# Nanobody recognition of an NADPH-dependent FMN reductase-like protein

The target was an NADPH-dependent FMN reductase-like domain-containing protein from Hyphomicrobiales, possibly a single domain of it.

Target sequence: MALLVSRCWCYHKHLAMLIVKLIPEGLPMTKLLALSGSLRAVSMNKSVLEACSQLVPAGVSVALYAGLAGLPPFNPDLDGDKPPKKIVALRKQVGAADGLIISCPEYAHGIPGSFKNMLDWLVSCVEFPGKPVLLINTSPHSERITPLLMEVLMTMSAHVITSAALTLPLKGRKLDADGIAKSAEFGTPLRAGLASFVDGINAV

Starting nanobody (VHH): QLQLVESGGGLVQAGGSMRLSCAASRNVAGFPTGWHRQAPGKQRELVAKILSLRTKYADSVKGRFTISRDNTKNTVYLQMNSLKVEDTAVYYCAAIDMSAGELYWGQGTQVTVSS

Here is the predicted structure of the unmutated complex.
Amino acid sequence: MALLVSRCWCYHKHLAMLIVKLIPEGLPMTKLLALSGSLRAVSMNKSVLEACSQLVPAGVSVALYAGLAGLPPFNPDLDGDKPPKKIVALRKQVGAADGLIISCPEYAHGIPGSFKNMLDWLVSCVEFPGKPVLLINTSPHSERITPLLMEVLMTMSAHVITSAALTLPLKGRKLDADGIAKSAEFGTPLRAGLASFVDGINAV
Amino acid sequence: QLQLVESGGGLVQAGGSMRLSCAASRNVAGFPTGWHRQAPGKQRELVAKILSLRTKYADSVKGRFTISRDNTKNTVYLQMNSLKVEDTAVYYCAAIDMSAGELYWGQGTQVTVSS
Repeated sequence: MALLVSRCWCYHKHLAMLIVKLIPEGLPMTKLLALSGSLRAVSMNKSVLEACSQLVPAGVSVALYAGLAGLPPFNPDLDGDKPPKKIVALRKQVGAADGLIISCPEYAHGIPGSFKNMLDWLVSCVEFPGKPVLLINTSPHSERITPLLMEVLMTMSAHVITSAALTLPLKGRKLDADGIAKSAEFGTPLRAGLASFVDGINAV
Repeated sequence: QLQLVESGGGLVQAGGSMRLSCAASRNVAGFPTGWHRQAPGKQRELVAKILSLRTKYADSVKGRFTISRDNTKNTVYLQMNSLKVEDTAVYYCAAIDMSAGELYWGQGTQVTVSS
């Protein structure tokens, strides 16, 4: 493709999804942390995040956060100089990430309690403000979760990327991560959204 | 709309130090921000960038340059130590509002390192 060979990224007017894999390996790897709001062993929210690992551009890694179920209830009395070890670990993983990918179900017209609890622990930490966030909604019938998450995340000073936000109607489709990644209906827009998200992170 | 204004450039002897400032017209605490440079006859290249608490540097400046941010002043800095003649360039500040998908550039500030 002639566009991939001749592009000078300094002159591009807007974020391009045409990242050239021919760029020499001298830049640090882009690290993304994926956060599922579901505790279920089998979840479309987890599966879509696992599919992201297969679909990100070269030089990008995705780690799935595994600690949600083990986080203690938020208590500001415990958020001093020595917060619980699991909270230190959470904040360290968030701090090490260049961006966050969130896929979160809607429970009882709201943010799941376990996920909101995690967000509460991130309100006061220095690792979270300014993090780019990509939101994925796996159910179009869950109309409240995306605006609720945006409100909370923006209040916490996250940089939520609305131009790359994705709705992927996966409920009832019985696809695992591989099926999502290989699907033209779901994998193609997910790959494009991830590329756009990474391009934004790396545009500076 | 965001405006970025670089300052602090000028003439410096090799081995010297200089600090560049990038003043933003409004709060950019959540905006990925970076310094680029363009030497005469060369393409613009990334020097350093800051995203939240993470910093990344071009190999040519690691250990000599430090990017930092002061959110109370809406300002991003580039501290340049042990300057070399090959660091001579126009230095540009960039920031991206990822929510809007808008990339902003400053006008540039000249850094000249004399032997």

The target's site combined loops around Asp98, Glu127 to Lys131, and His159 with a largely nonpolar patch formed by Pro132, Ile161 and the C-terminal residues Gly200 to Val204. Numbering is sequential along each chain and follows no antibody scheme.

Every structure and binding outcome here came from computation rather than experiment. Each design was built from and compared with the current lead, initially the starting nanobody.

## Design 1: Ser52Asp

With Ser52Asp in CDR2, predicted affinity fell. The serine had hydrogen-bonded to the target backbone at Glu127 and Pro129 and rested against Lys131. The variant could not be placed reliably, but aspartate lacks a hydroxyl donor and may suit backbone carbonyls poorly.

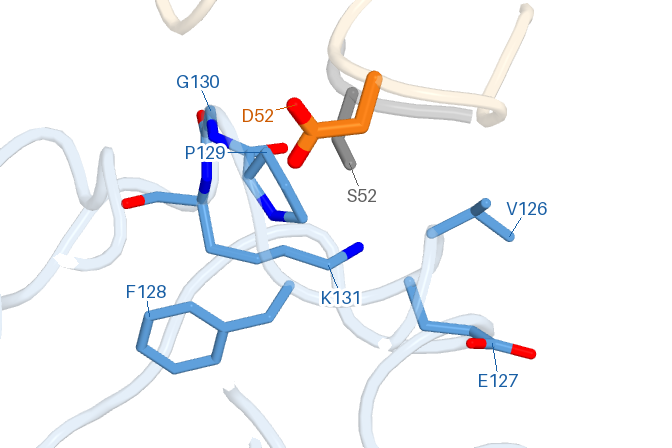
Ser52Asp is overlaid on the earlier pose, with the old side chain gray, the new one orange and target residues Val126 to Lys131 blue. These views use one predicted model apiece and draw its polar contacts as dashes; some don't hold up in repeat predictions, and the text doesn't count them.

## Design 2: Gly34Met and Arg54Lys

Pairing Gly34Met in CDR1 with Arg54Lys in CDR2 weakened the modelled interaction. Gly34 had grazed target Val204, while Arg54 had formed a salt bridge with target Asp98 and a hydrogen bond to the Ala96 backbone. No dependable pose emerged; added bulk or the missing guanidinium group could have been responsible.

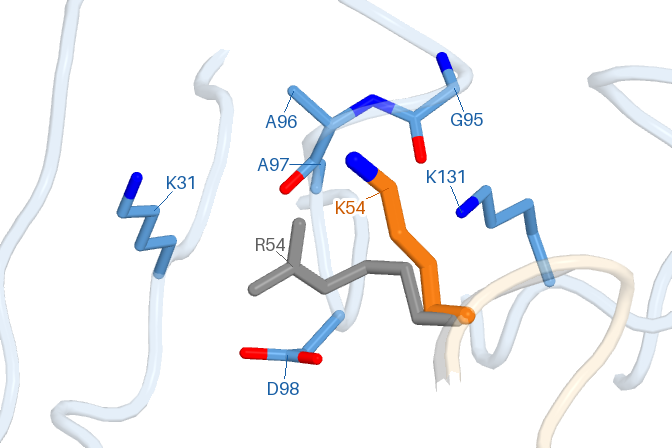
Arg54Lys is superimposed on the earlier pose near target Lys31, Ala96 and Asp98.

## Design 3: Gly30Asn and Ser52Gly

Computed binding went down with Gly30Asn in CDR1 and Ser52Gly in CDR2. The Gly30 backbone had hydrogen-bonded to target His159, and the Ser52 side chain to the target backbone. Losing the hydroxyl was a plausible cost, but the new arrangement was uncertain and neither substitution was tested alone.

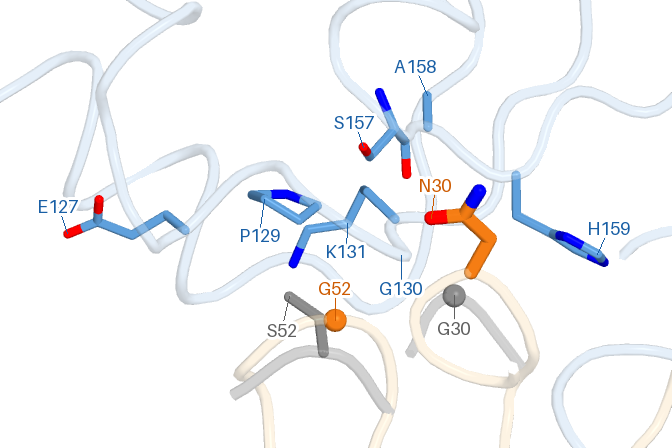
Ser52Gly and Gly30Asn appear with target Glu127, Pro129 and His159.

## Design 4: Leu51Asn

The CDR2 substitution Leu51Asn lowered predicted affinity. Leucine had lain against target Asp98 and Pro132. The variant's contacts could not be assigned, although a polar amide would probably match the proline ring less well.

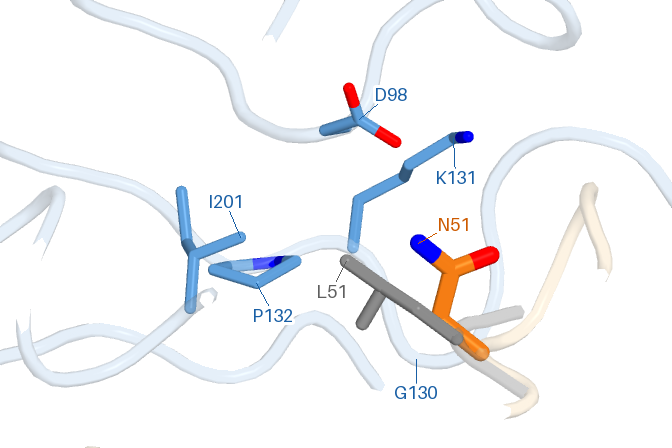
Leu51Asn is laid onto the earlier pose beside target Asp98, Pro132 and Ile201.

## Design 5: Leu103Thr

After Leu103Thr in CDR3, the modelled interaction got weaker. Leucine had only brushed target Ala203 and Val204, and the variant had no reliable pose, so the contacts did not explain the loss.

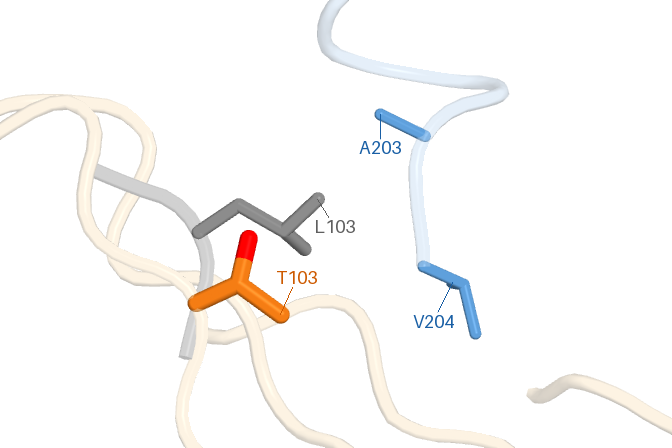
Leu103Thr is shown with target Ala203 and Val204.

## Design 6: Met98Phe

Met98Phe in CDR3 brought computed binding down. Methionine had nestled among target Pro132, His159, Ile161, Phe197, Gly200 and Ile201. A rigid ring may not fit where a flexible chain did, though no trustworthy model of the variant was obtained.

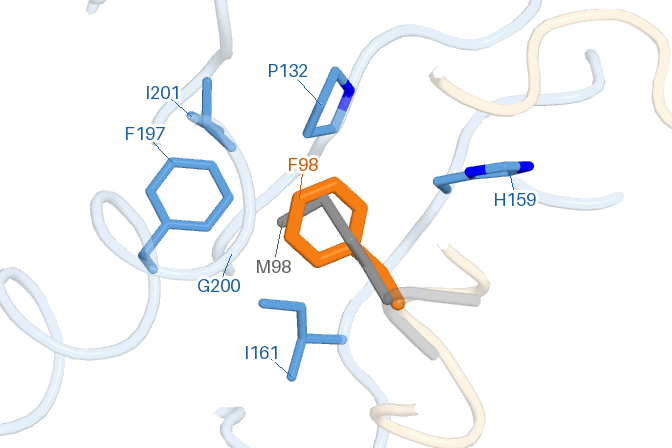
Met98Phe appears among target Pro132, Ile161, Phe197 and Ile201.

## Design 7: Leu53Ile

With Leu53Ile in CDR2, predicted affinity rose sharply. Isoleucine kept leucine's contacts with target Val126 and Glu127 and also reached Gly95, suggesting that branching nearer the backbone fitted this surface better. Binder Asp97 lost its hydrogen bond to target His159, yet this design became the current lead.

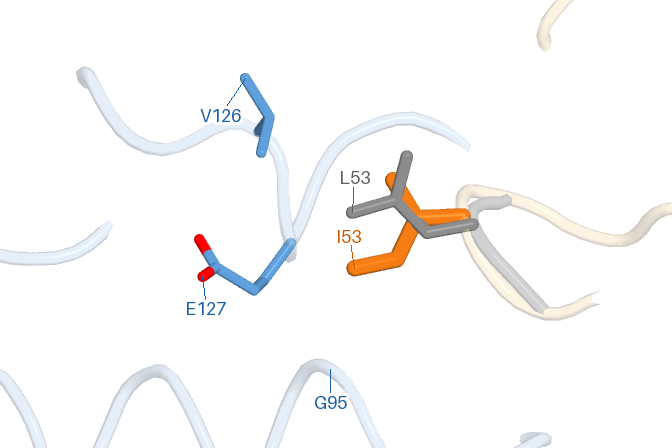
Leu53Ile is shown with target Gly95, Val126 and Glu127.

## Design 8: Gly30Phe and Ile96Tyr

Combining Gly30Phe in CDR1 with Ile96Tyr in CDR3 strengthened the modelled interaction. Phe30 retained the backbone hydrogen bond to target His159 and added packing against Met17, Pro129, Gly130 and Ser157. Tyr96 lay against target Gly200 and Ala203, where isoleucine had met Gly200 and Val204.

The pose shifted, separating binder Phe31 from target His159 and binder Ile53 from target Val126, and breaking the Ser52 hydrogen bond to target Glu127. Added aromatic surface may have outweighed these losses, but neither substitution could be credited alone. Both joined Ile53 in the current lead.

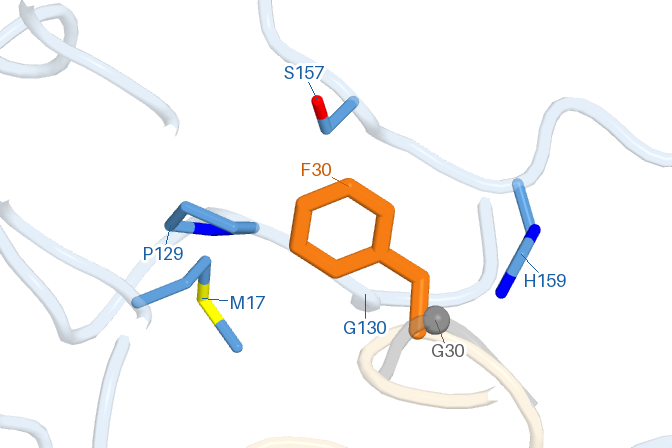
Gly30Phe is shown near target Met17, Pro129 and His159, with the old binder laid onto the new pose.

## Design 9: Thr33Val and Ser52Thr

Thr33Val in CDR1, together with Ser52Thr in CDR2, sent computed binding far down. Position 33 still only skimmed target Val204. Thr52 kept contact with target Gly130 but lost serine's hydrogen bond to the Pro129 backbone and its packing against Lys131. The extra methyl may have misdirected the hydroxyl, although a cost from Val33 could not be excluded.

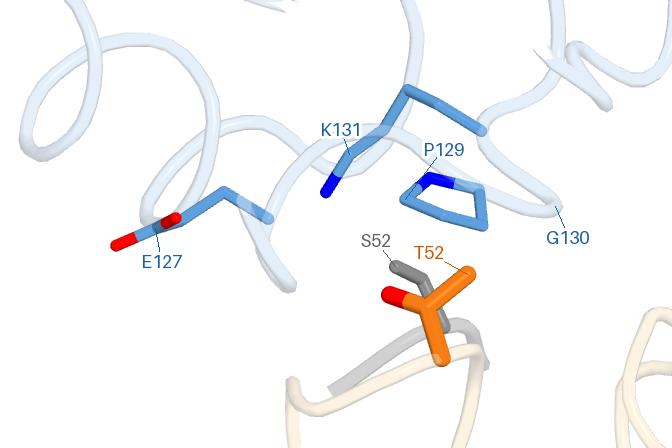
Ser52Thr appears beside target Pro129, Gly130 and Lys131.

## Design 10: Arg54Leu

Predicted affinity fell steeply with Arg54Leu in CDR2. Leucine still touched target Ala96 and Asp98 but could form neither the backbone hydrogen bond to the former nor the salt bridge to the latter. New contacts from binder Ser52 and Ile53 to target Val126 apparently did not compensate.

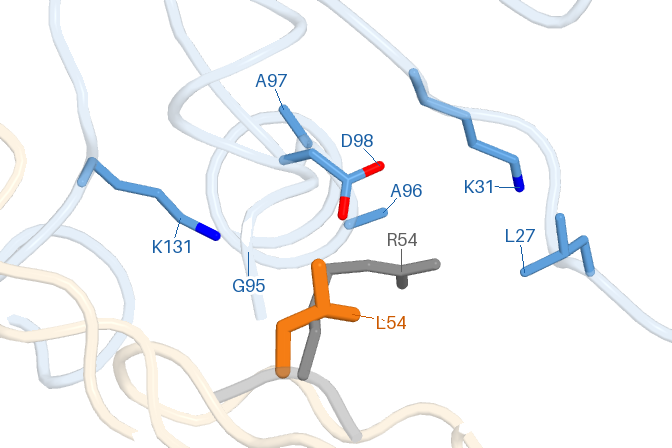
Arg54Leu is shown with target Lys31, Ala96 and Asp98.

## Design 11: Arg54Gln

At the same position, Arg54Gln made the modelled interaction much weaker. Glutamine preserved the hydrogen bond to the target Ala96 backbone and touched Gly95, but lost Ala97 packing and the Asp98 salt bridge. Arginine's charge therefore seemed valuable despite the like charge of target Lys31 nearby.

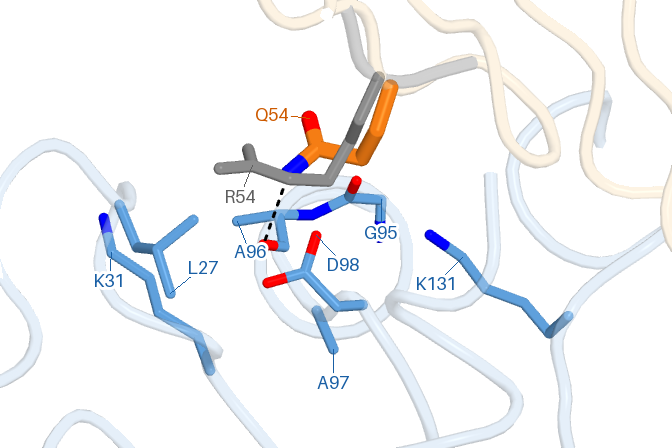
Arg54Gln appears with target Gly95, Ala96 and Asp98.

## Design 12: Thr55Asp and Ala94Val

When Thr55Asp in CDR2 accompanied Ala94Val in CDR3, computed binding dropped markedly. In the current lead, Thr55 had touched target Leu22 and hydrogen-bonded to the backbone of Ile23 and Glu25; aspartate made no lasting contact. Position 94 remained at the fringe of target Val204. The lost hydroxyl was the likelier cause, though it was not isolated.

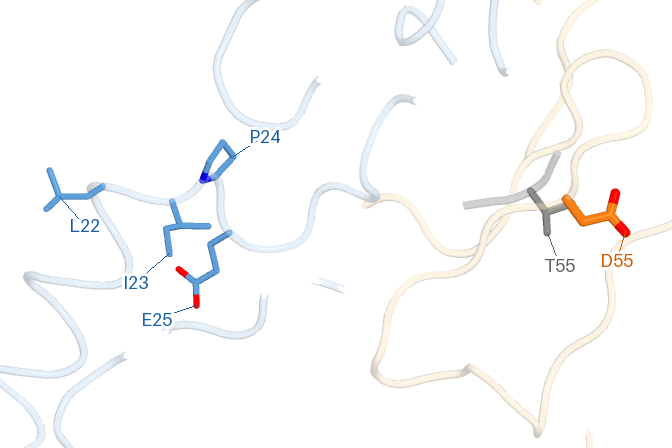
Thr55Asp is shown beside target Leu22 to Glu25.

## Design 13: Lys49His

Lys49His in CDR2 caused a large fall in predicted affinity. Lysine had hydrogen-bonded to target Asn202 and lain against Val204. The variant's placement was uncertain, but the shorter, mostly neutral histidine may have lacked the reach to do both.

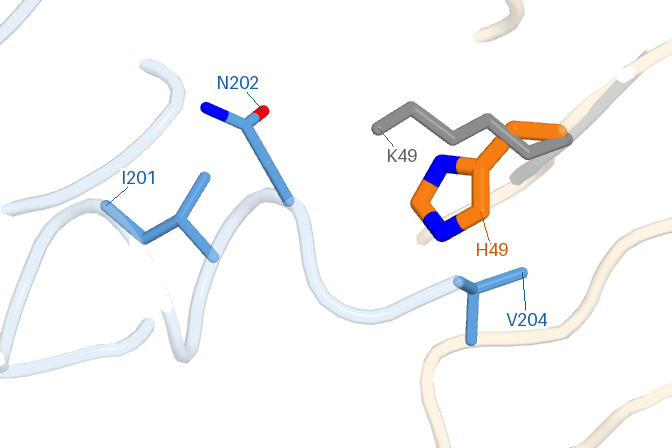
Lys49His is overlaid on the earlier pose near target Ile201, Asn202 and Val204.

## Design 14: Ser99Asp

With Ser99Asp in CDR3, computed binding went up greatly. Ser99, although hydrogen-bonded in the starting complex, had no persistent target contact in the current lead. Aspartate packed against target His159 and hydrogen-bonded to it, plausibly because a carboxylate is a good acceptor for an imidazole NH.

Neighbouring contacts also changed: binder Phe30 traded packing against target Pro129 for His159, while binder Met98 stopped packing against that histidine. Asp99 was carried forward in the current lead.

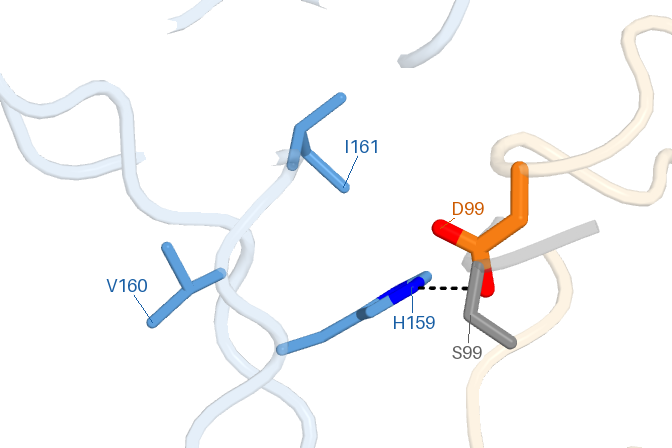
Ser99Asp appears with target His159, Val160 and Ile161.

## Design 15: Ile53Tyr

The modelled interaction became far weaker with Ile53Tyr in CDR2. Tyrosine kept contact with target Glu127 but lost Gly95, while binder Ser52 regained its hydrogen bond to the Glu127 backbone. Leucine had also missed Gly95, suggesting that isoleucine's shape mattered more than size.

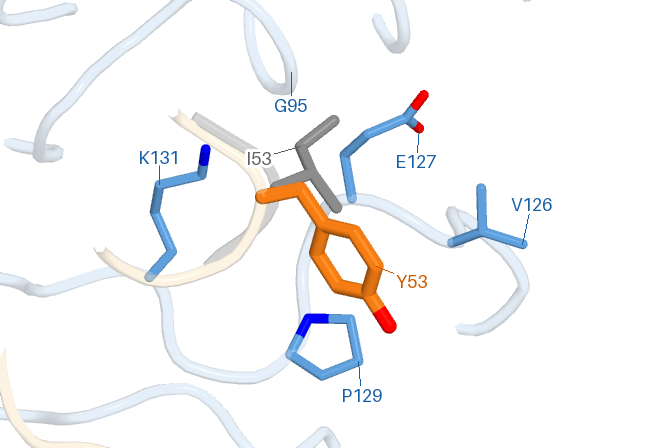
Ile53Tyr is shown near target Gly95, Val126 and Glu127.

## Design 16: Ser52Asp

Introduced this time into the current lead, Ser52Asp lowered predicted affinity sharply. Serine had hydrogen-bonded to the target Pro129 backbone and fitted against Gly130 and Lys131. Again no credible pose emerged, consistent with a need for a small donor here.

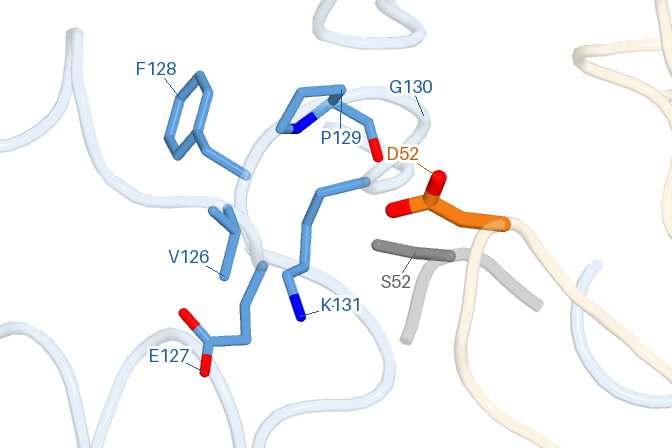
Ser52Asp appears alongside target Val126 to Lys131.

## Design 17: Gly34Ile and Tyr96Asn

Computed binding went down steeply with Gly34Ile in CDR1 and Tyr96Asn in CDR3. Gly34 had made only glancing contact with target Val204, whereas Tyr96 had covered target Gly200 and Ala203. Without a reliable model, crowding at position 34 could not be distinguished from lost aromatic packing.

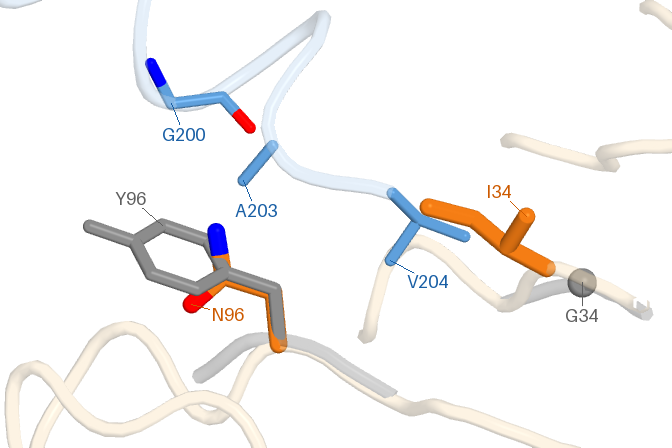
Tyr96Asn and Gly34Ile are laid onto the earlier pose near target Gly200, Ala203 and Val204.

## The resulting nanobody and the target's preferences

Design 14 was the best overall, carrying Gly30Phe, Leu53Ile, Ile96Tyr and Ser99Asp. Its predicted affinity was far above that of the start, and its interface was modelled with confidence.

Final sequence: QLQLVESGGGLVQAGGSMRLSCAASRNVAFFPTGWHRQAPGKQRELVAKILSIRTKYADSVKGRFTISRDNTKNTVYLQMNSLKVEDTAVYYCAAYDMDAGELYWGQGTQVTVSS

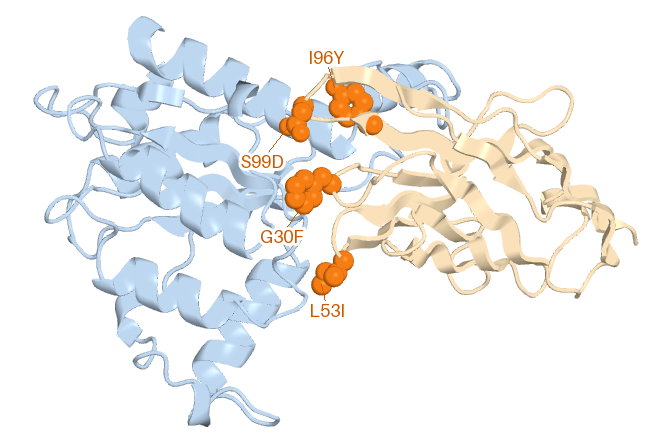
The final complex shows the target in pale blue and the binder in pale orange, with side chains that differ from the start as orange spheres.

In CDR2, the predictions favored a nonpolar leucine at 51 against target Pro132, a small hydroxyl at 52 for the target backbone, and a β-branched isoleucine at 53 reaching target Gly95. They also favored arginine at 54, which shared target Asp98 with the never-substituted binder Lys56, and a long lysine at 49 beside the target's C-terminus.

In CDR3, they favored flexible methionine at 98 on the nonpolar patch and aspartate at 99 facing target His159. Aromatic residues at binder positions 30 and 96 were supported as a pair.

The predictions argued against aspartate at 52, neutral replacements at 54, rings at 49, 53 or 98, and smaller polar residues at 51 or 103. Bulk at 34 and aspartate at 55 also warranted caution, although both appeared only alongside other substitutions.